The starting design was an 84-residue helical minibinder directed at a DUF3515 family protein from Streptomyces.

Target sequence, possibly a single domain of the protein: MGGTADARPEPDPSGEEARHCRALHVALPDVVNGAKRRAGGRGSEFSASWGRPSVVLRCGVGRPLVAAEGHKSYDPYAPTVEIDDVEWLLEPQRDGSVRCTTSKRRAWVEVTVPKEYMGEAGGISLLTDLADAVKKTVPFGYI

Starting binder: NKDQRQRMQYLIAMAMLKAMQDPEWRNFFKNLGKKLISGDLSEDEVFDEMEKFLRENLPDFKNFDFDFSDEEKEKLLHFLKRLA

Here is the predicted structure of the unmutated complex.
Amino acid sequence: MGGTADARPEPDPSGEEARHCRALHVALPDVVNGAKRRAGGRGSEFSASWGRPSVVLRCGVGRPLVAAEGHKSYDPYAPTVEIDDVEWLLEPQRDGSVRCTTSKRRAWVEVTVPKEYMGEAGGISLLTDLADAVKKTVPFGYI
Amino acid sequence: NKDQRQRMQYLIAMAMLKAMQDPEWRNFFKNLGKKLISGDLSEDEVFDEMEKFLRENLPDFKNFDFDFSDEEKEKLLHFLKRLA
Repeated sequence: MGGTADARPEPDPSGEEARHCRALHVALPDVVNGAKRRAGGRGSEFSASWGRPSVVLRCGVGRPLVAAEGHKSYDPYAPTVEIDDVEWLLEPQRDGSVRCTTSKRRAWVEVTVPKEYMGEAGGISLLTDLADAVKKTVPFGYI
Repeated sequence: NKDQRQRMQYLIAMAMLKAMQDPEWRNFFKNLGKKLISGDLSEDEVFDEMEKFLRENLPDFKNFDFDFSDEEKEKLLHFLKRLA
């Protein structure tokens, strides 16, 4: 009973976003934060994970509600960070992990960083290991 | 100058995250936001207190030149008001 898949449904992007997500899947690095990529299950072209506890990438997750203009949860001051020209919206989770979702790009790429990696500049600096793959495969979009 | 902006953005993101997750950081930032809203501290005084706290709690930033841009200041002030 090894490895644990995220209990949420696999992302199901379509059209252009799915094409970008498939290209991203091919471009993802073997190592993130010094940990090797874990073997994926069937139908995992829209997700990847590294290490234990796992950094989990999910592509095609949809716009976070805090980023949805007109939604009651919309927050124009939600924290963001730009790492190597990739901007991420940061959403702390109740379990202490942080969901980081791309902003201003043509696919919704979510990276969840487990609480165990939080520290000084901390776990979110590991996003630098993913920046090249995102830039190469997920074009910048209009604001 | 790009390296400095990147370091500032890492610092701001980390501070916001710690204020959302760590009780000591949350309490400090909440109280700072309350003082901003009440007028007990000016905006400049709020940033002075924040810089002092960051230097005391982040050894790697002890001698760092905190150079918040206007946009960065606006983000932090709104975050403080929401947290309070």

Helix 1 of the binder lay across the target's strands. Its Q6 and Q9 hydrogen-bonded to the backbone of target E82, and its Y10 and A13 rested against target I83 and V81, respectively. Binder L17 occupied a hydrophobic patch formed by target L90, P92, V98 and I124. From helix 4, binder K75, H78 and R82 reached target T80, Y77 and D75, respectively. All structures and outcomes described here were computed, with no laboratory measurement. Substitutions were made in the binder, and each variant was compared with the working design, the best one up to that point.

With E74M, engagement with the target was predicted to be preserved. This helix 4 position made no persistent target contact as either glutamate or methionine, so the added hydrophobicity had no evident partner. The working design was unchanged.

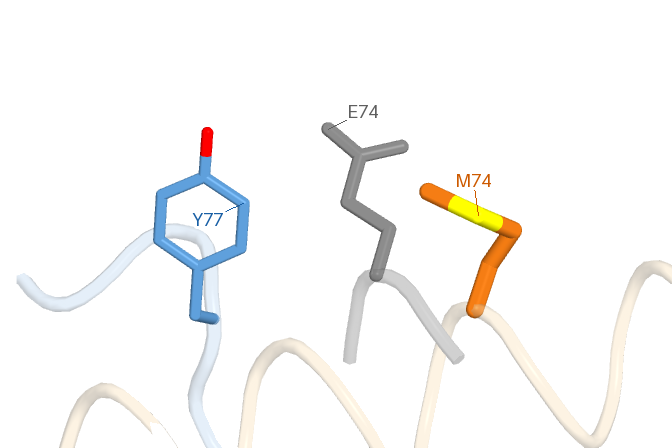
E74M near target Y77, with the old side chain in gray, the new one in orange and target residues in blue. These views use one predicted model apiece and draw its polar contacts as dashes; the text goes by what most predictions agree on, which may be fewer bonds.

A13Y appeared strongly detrimental to predicted binding and was discarded. The alanine methyl group had sat against target V81, whereas with tyrosine the binder could not be placed reliably. A lack of room for the ring is plausible, although no dependable contacts were available to confirm it.

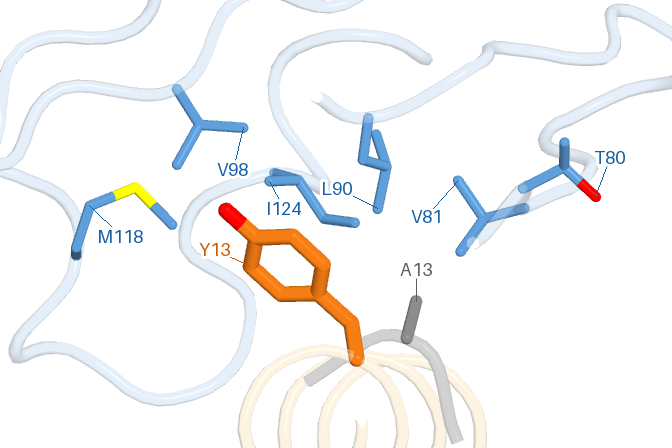
A13Y with target V81, L90, V98 and I124.

Introducing H78Y left predicted binding essentially intact. Both rings lay against target Y77, suggesting that either could serve this contact. Binder Q6 also gained a contact with target I83, without evident benefit, and H78 was retained.

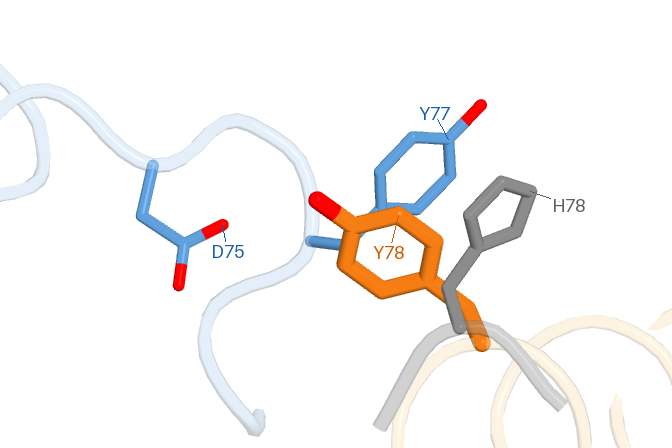
H78Y with target D75 and Y77.

When the binder took on E74D, its modelled engagement stayed about the same. The shorter acid, like glutamate, had no lasting partner on the target. The contact between binder Y10 and target I83 was lost at no apparent cost, and the substitution was not adopted.

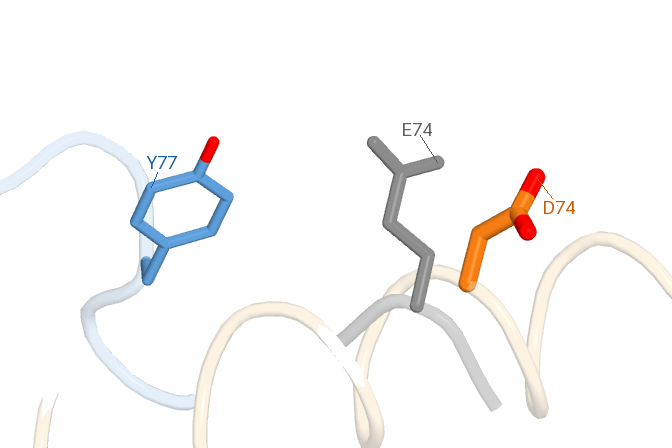
E74D near target Y77.

A13M appeared highly unfavorable for predicted binding. As with tyrosine, replacing the small side chain beside target V81 left the binder's position uncertain. Since even a flexible hydrophobic residue was not tolerated, size was the likely limitation, and A13 was kept.

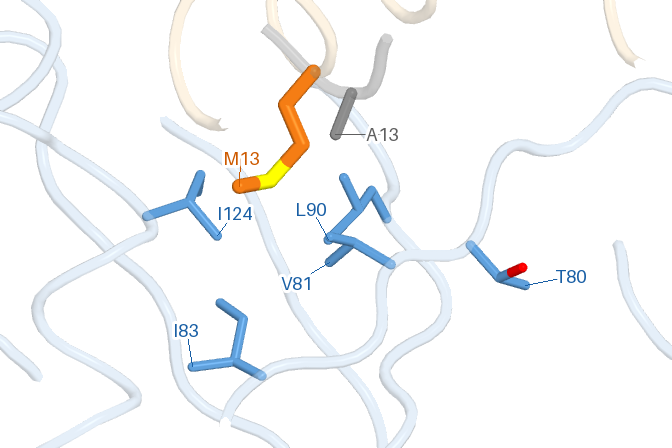
A13M with target V81, I83, L90 and I124.

Introducing Q6L/Q9E raised predicted binding substantially, and this variant became the working design. Both glutamines had hydrogen-bonded to the backbone of target E82. Now L6 rested against target D84, while E9 lay along target E82 and I83 and hydrogen-bonded to the D84 backbone. On helix 4, binder K75 gained a salt bridge to target E87, and binder F79 met target P79.

These gains apparently outweighed the proximity of binder E9 and E71 to the like-charged target E82. Because the substitutions were made together, neither could be credited alone.

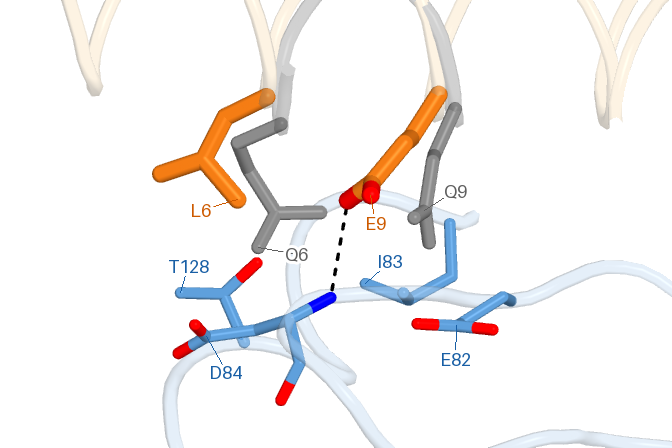
Q6L/Q9E with target E82, I83, D84 and T128, the old binder superimposed on the new pose.

With L6M/E9N, engagement was predicted to be severely impaired, and the pair was rejected. M6 still touched target D84, but N9 kept only the contact with target E82, losing I83 and the backbone hydrogen bond. Binder Y10 traded target I83 and T128 for I124, which binder A13 no longer touched. The shorter, neutral asparagine may have been unable to hold the helix in place, although a contribution from M6 could not be excluded.

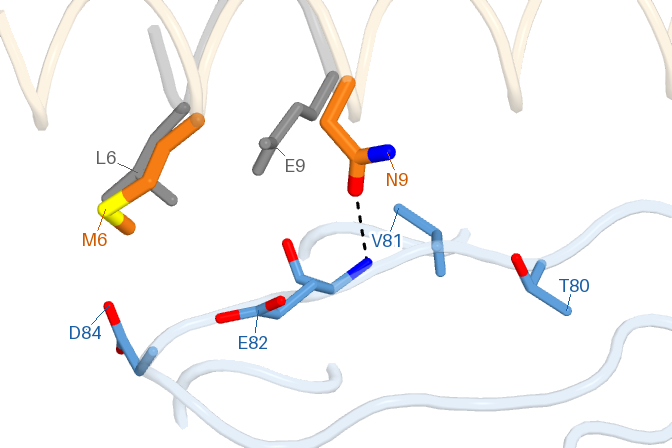
L6M/E9N with target T80, V81, E82 and D84, the old binder superimposed on the new pose.

I12V appeared beneficial to predicted binding and was carried into the working design. Isoleucine and the smaller valine both only grazed target V81 from the margin of the interface. The contacts did not explain the gain.

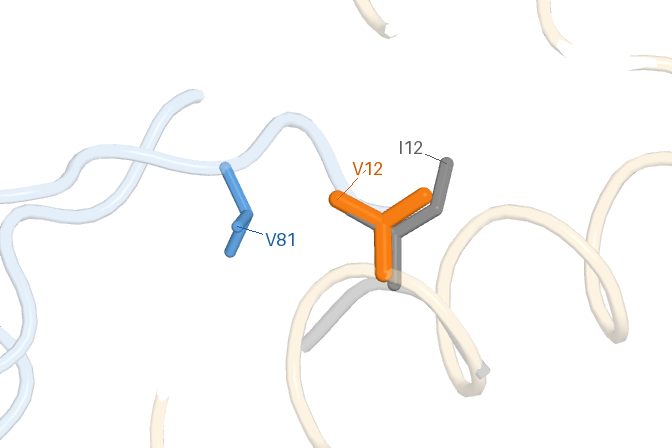
I12V with target V81.

Introducing E9R lowered predicted binding sharply. Arginine replaced a like-charge pairing with a salt bridge to target E82, but gave up the contact with I83 and the hydrogen bond to the D84 backbone. The binder shifted, its K2 and L6 both parted from target D84, and its Y10 moved from target I83 to I124.

Glutamate can accept a hydrogen bond from a backbone amide, which the arginine side chain cannot. This anchoring probably mattered more than matching the neighboring charge, and E9 was retained.

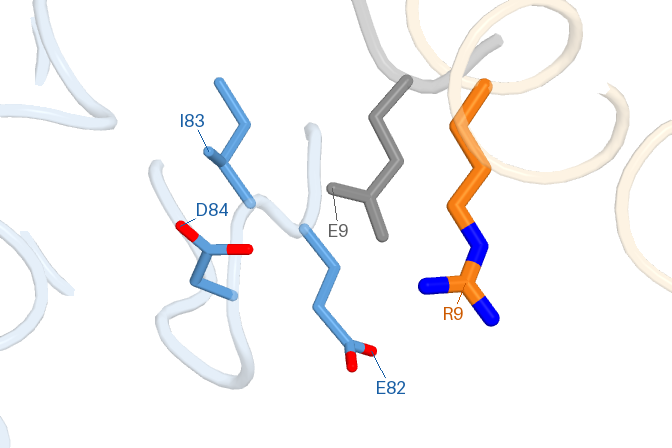
E9R with target E82, I83 and D84.

When the binder took on L17V/Q21V, its modelled engagement was greatly weakened. V17 touched target V98 and M118 but no longer reached L90, P92 or I124, while V21 kept the glutamine's contact with P92. Binder K2 also lost its salt bridge to target D84, and binder E9 its contact with target E82. An underfilled hydrophobic patch was a likely cause, though the substitutions were not separated, and both introduced a residue that favors helices less. Neither was kept.

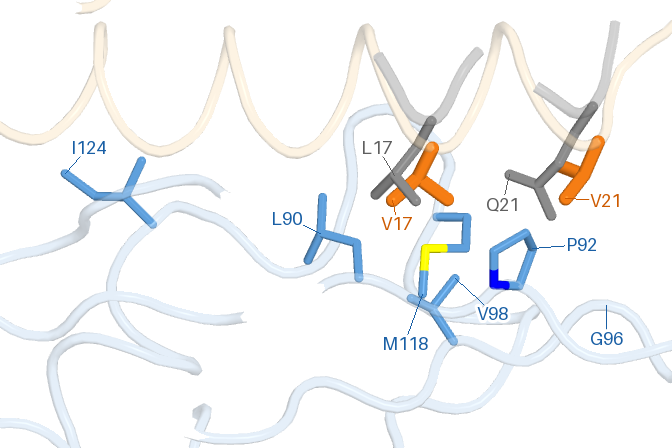
L17V/Q21V with target L90, P92, G96, V98, M118 and I124.

Y10M appeared detrimental to predicted binding and was set aside. Tyrosine had contacted target I83 and S125 and hydrogen-bonded to T128, whereas methionine retained only S125. The links from binder K2 to target D84 and from binder L17 to target P92 also disappeared. New contacts with target G96 and E120 did not compensate, suggesting that the site preferred a ring bearing a hydrogen-bonding group.

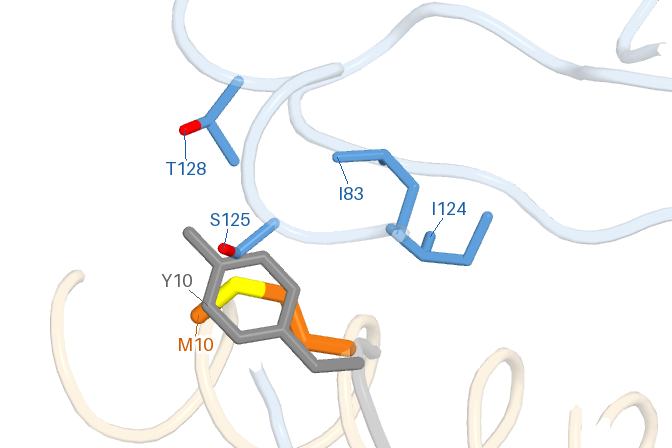
Y10M with target I83, I124, S125 and T128.

Introducing F79H reduced predicted binding markedly, so phenylalanine was retained. Its ring had rested against target P79, a favorable pairing of an aromatic face with proline, while the smaller, more polar histidine made no sustained contact. Binder E9 also lost its contact with target E82, and binder E71 moved away from target E82 and E87. The hydrophobic contact from helix 4 may therefore have helped to seat the whole binder.

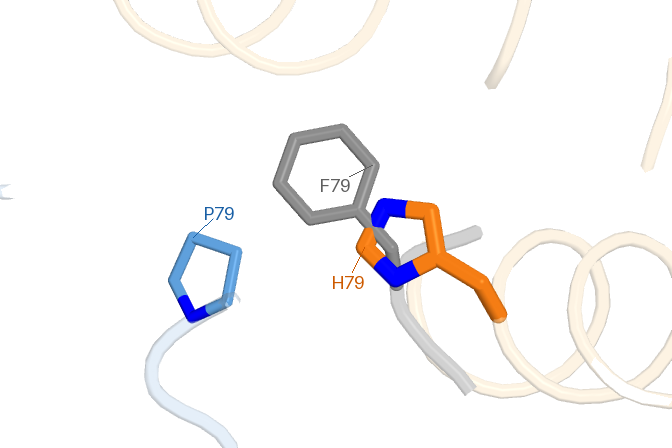
Binder F79H with target P79.

With L17W, engagement was predicted to be heavily impaired. Tryptophan kept target L90 and I124 and reached C100, M118, G123 and L127, but lost P92 and V98. Binder Q21 also separated from target P92. The bulky indole probably fitted only by displacing this end of the helix, so its wider reach did not mean a better fit. L17 remained in the working design.

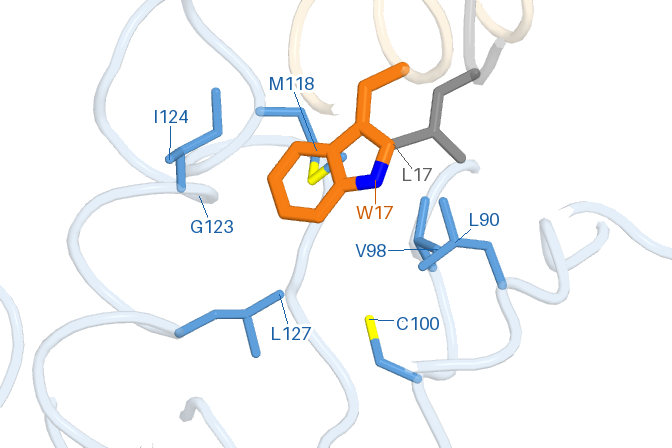
L17W with target L90, V98, C100, M118, G123, I124 and L127.

Y10H appeared favorable for predicted binding and was incorporated into the working design. Histidine preserved the tyrosine's contacts with target I83 and S125 and its hydrogen bond to T128, supplying the polar ring that methionine had lacked. The more compact ring may have fitted better, but the unchanged contacts did not account for its advantage.

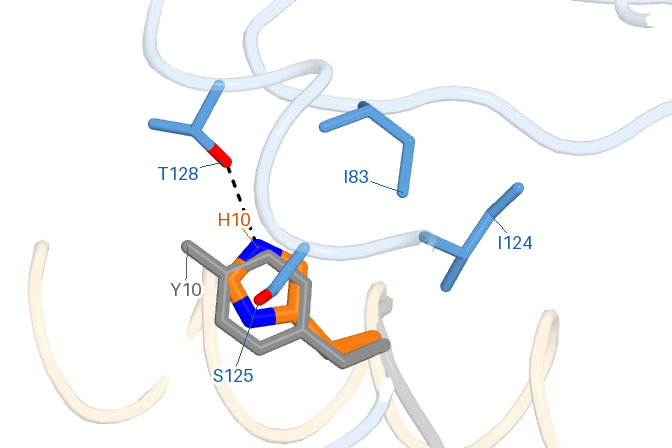
Y10H with target I83, I124, S125 and T128.

Introducing E9F/A13G lowered predicted binding by a wide margin, and the variant was dropped. F9 spread over target V81, E82, I83, I124 and S125 but could not hydrogen-bond to the D84 backbone. G13 only brushed target V81, L90 and I124, where alanine had sat firmly against V81 and I124. Binder L6 left target D84, and binder H10 lost its bond to target T128. The missing polar anchor, the missing methyl group and glycine's tendency to destabilize helices could each have contributed.

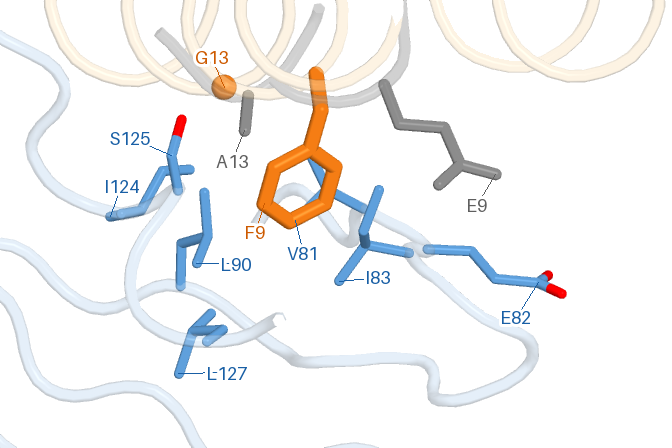
E9F/A13G with target V81, E82, I83, L90, I124, S125 and L127.

When the binder took on E9M/K75E, its modelled engagement was much diminished, and the working design was left unchanged. M9 touched only target I83, with no backbone hydrogen bond. K75 had hydrogen-bonded to target T80 and formed a salt bridge with E87, whereas E75 merely skimmed T80 and added negative charge beside an acidic surface. Binder L6 lost target D84, and binder H10 moved from target I83 and S125 to G119 and G122. Both helices thus lost polar attachments, and their shares of the decline could not be separated.

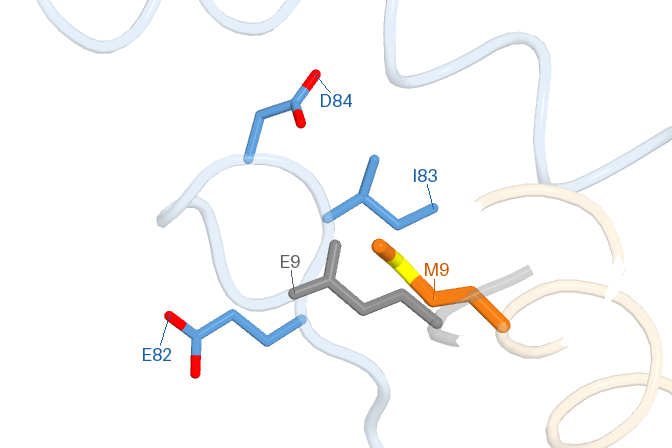
E9M with target E82, I83 and D84.

The best design overall carried Q6L/Q9E/Y10H/I12V. It was predicted to bind far better than the starting design, and its interface was modelled with confidence.

Final binder: NKDQRLRMEHLVAMAMLKAMQDPEWRNFFKNLGKKLISGDLSEDEVFDEMEKFLRENLPDFKNFDFDFSDEEKEKLLHFLKRLA

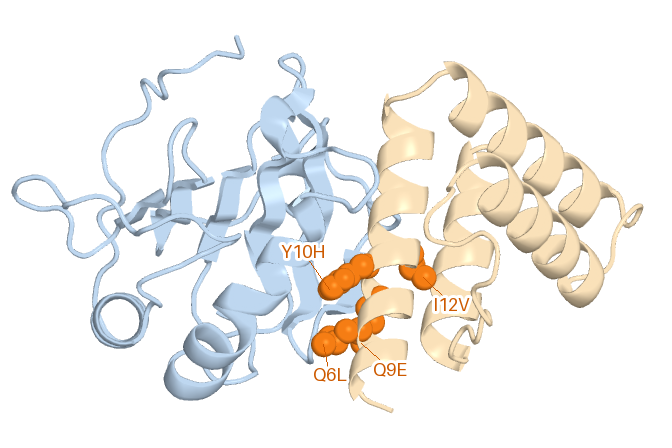
The final complex, with the target in pale blue, the binder in pale orange and side chains that differ from the start as orange spheres.

Taken together, the predictions favored a binder whose helix 1 combined polar anchors with closely fitted hydrophobic residues. At binder position 9, they favored glutamate bonded to the backbone of target D84, despite the nearby E82, accompanied by L6 and K2 against D84. Position 10 was best served by a polar ring reaching target T128, with histidine ahead of tyrosine. Position 13 called for a small residue, alanine, against target V81 and I124, and position 17 for a medium-sized hydrophobe, leucine, among target L90, P92, V98 and I124. Valine was preferred to isoleucine at position 12, for reasons that remained unclear.

On helix 4, the predictions favored a hydrophobic ring at position 79 against target P79. Binder K75 and R82 complemented target E87 and D75, although neither was tested alone, while positions 74 and 78 tolerated the changes tried. The predictions argued against bulk at positions 13 and 17, methionine at 10, histidine at 79, and trading the backbone hydrogen bond at position 9 for a salt bridge.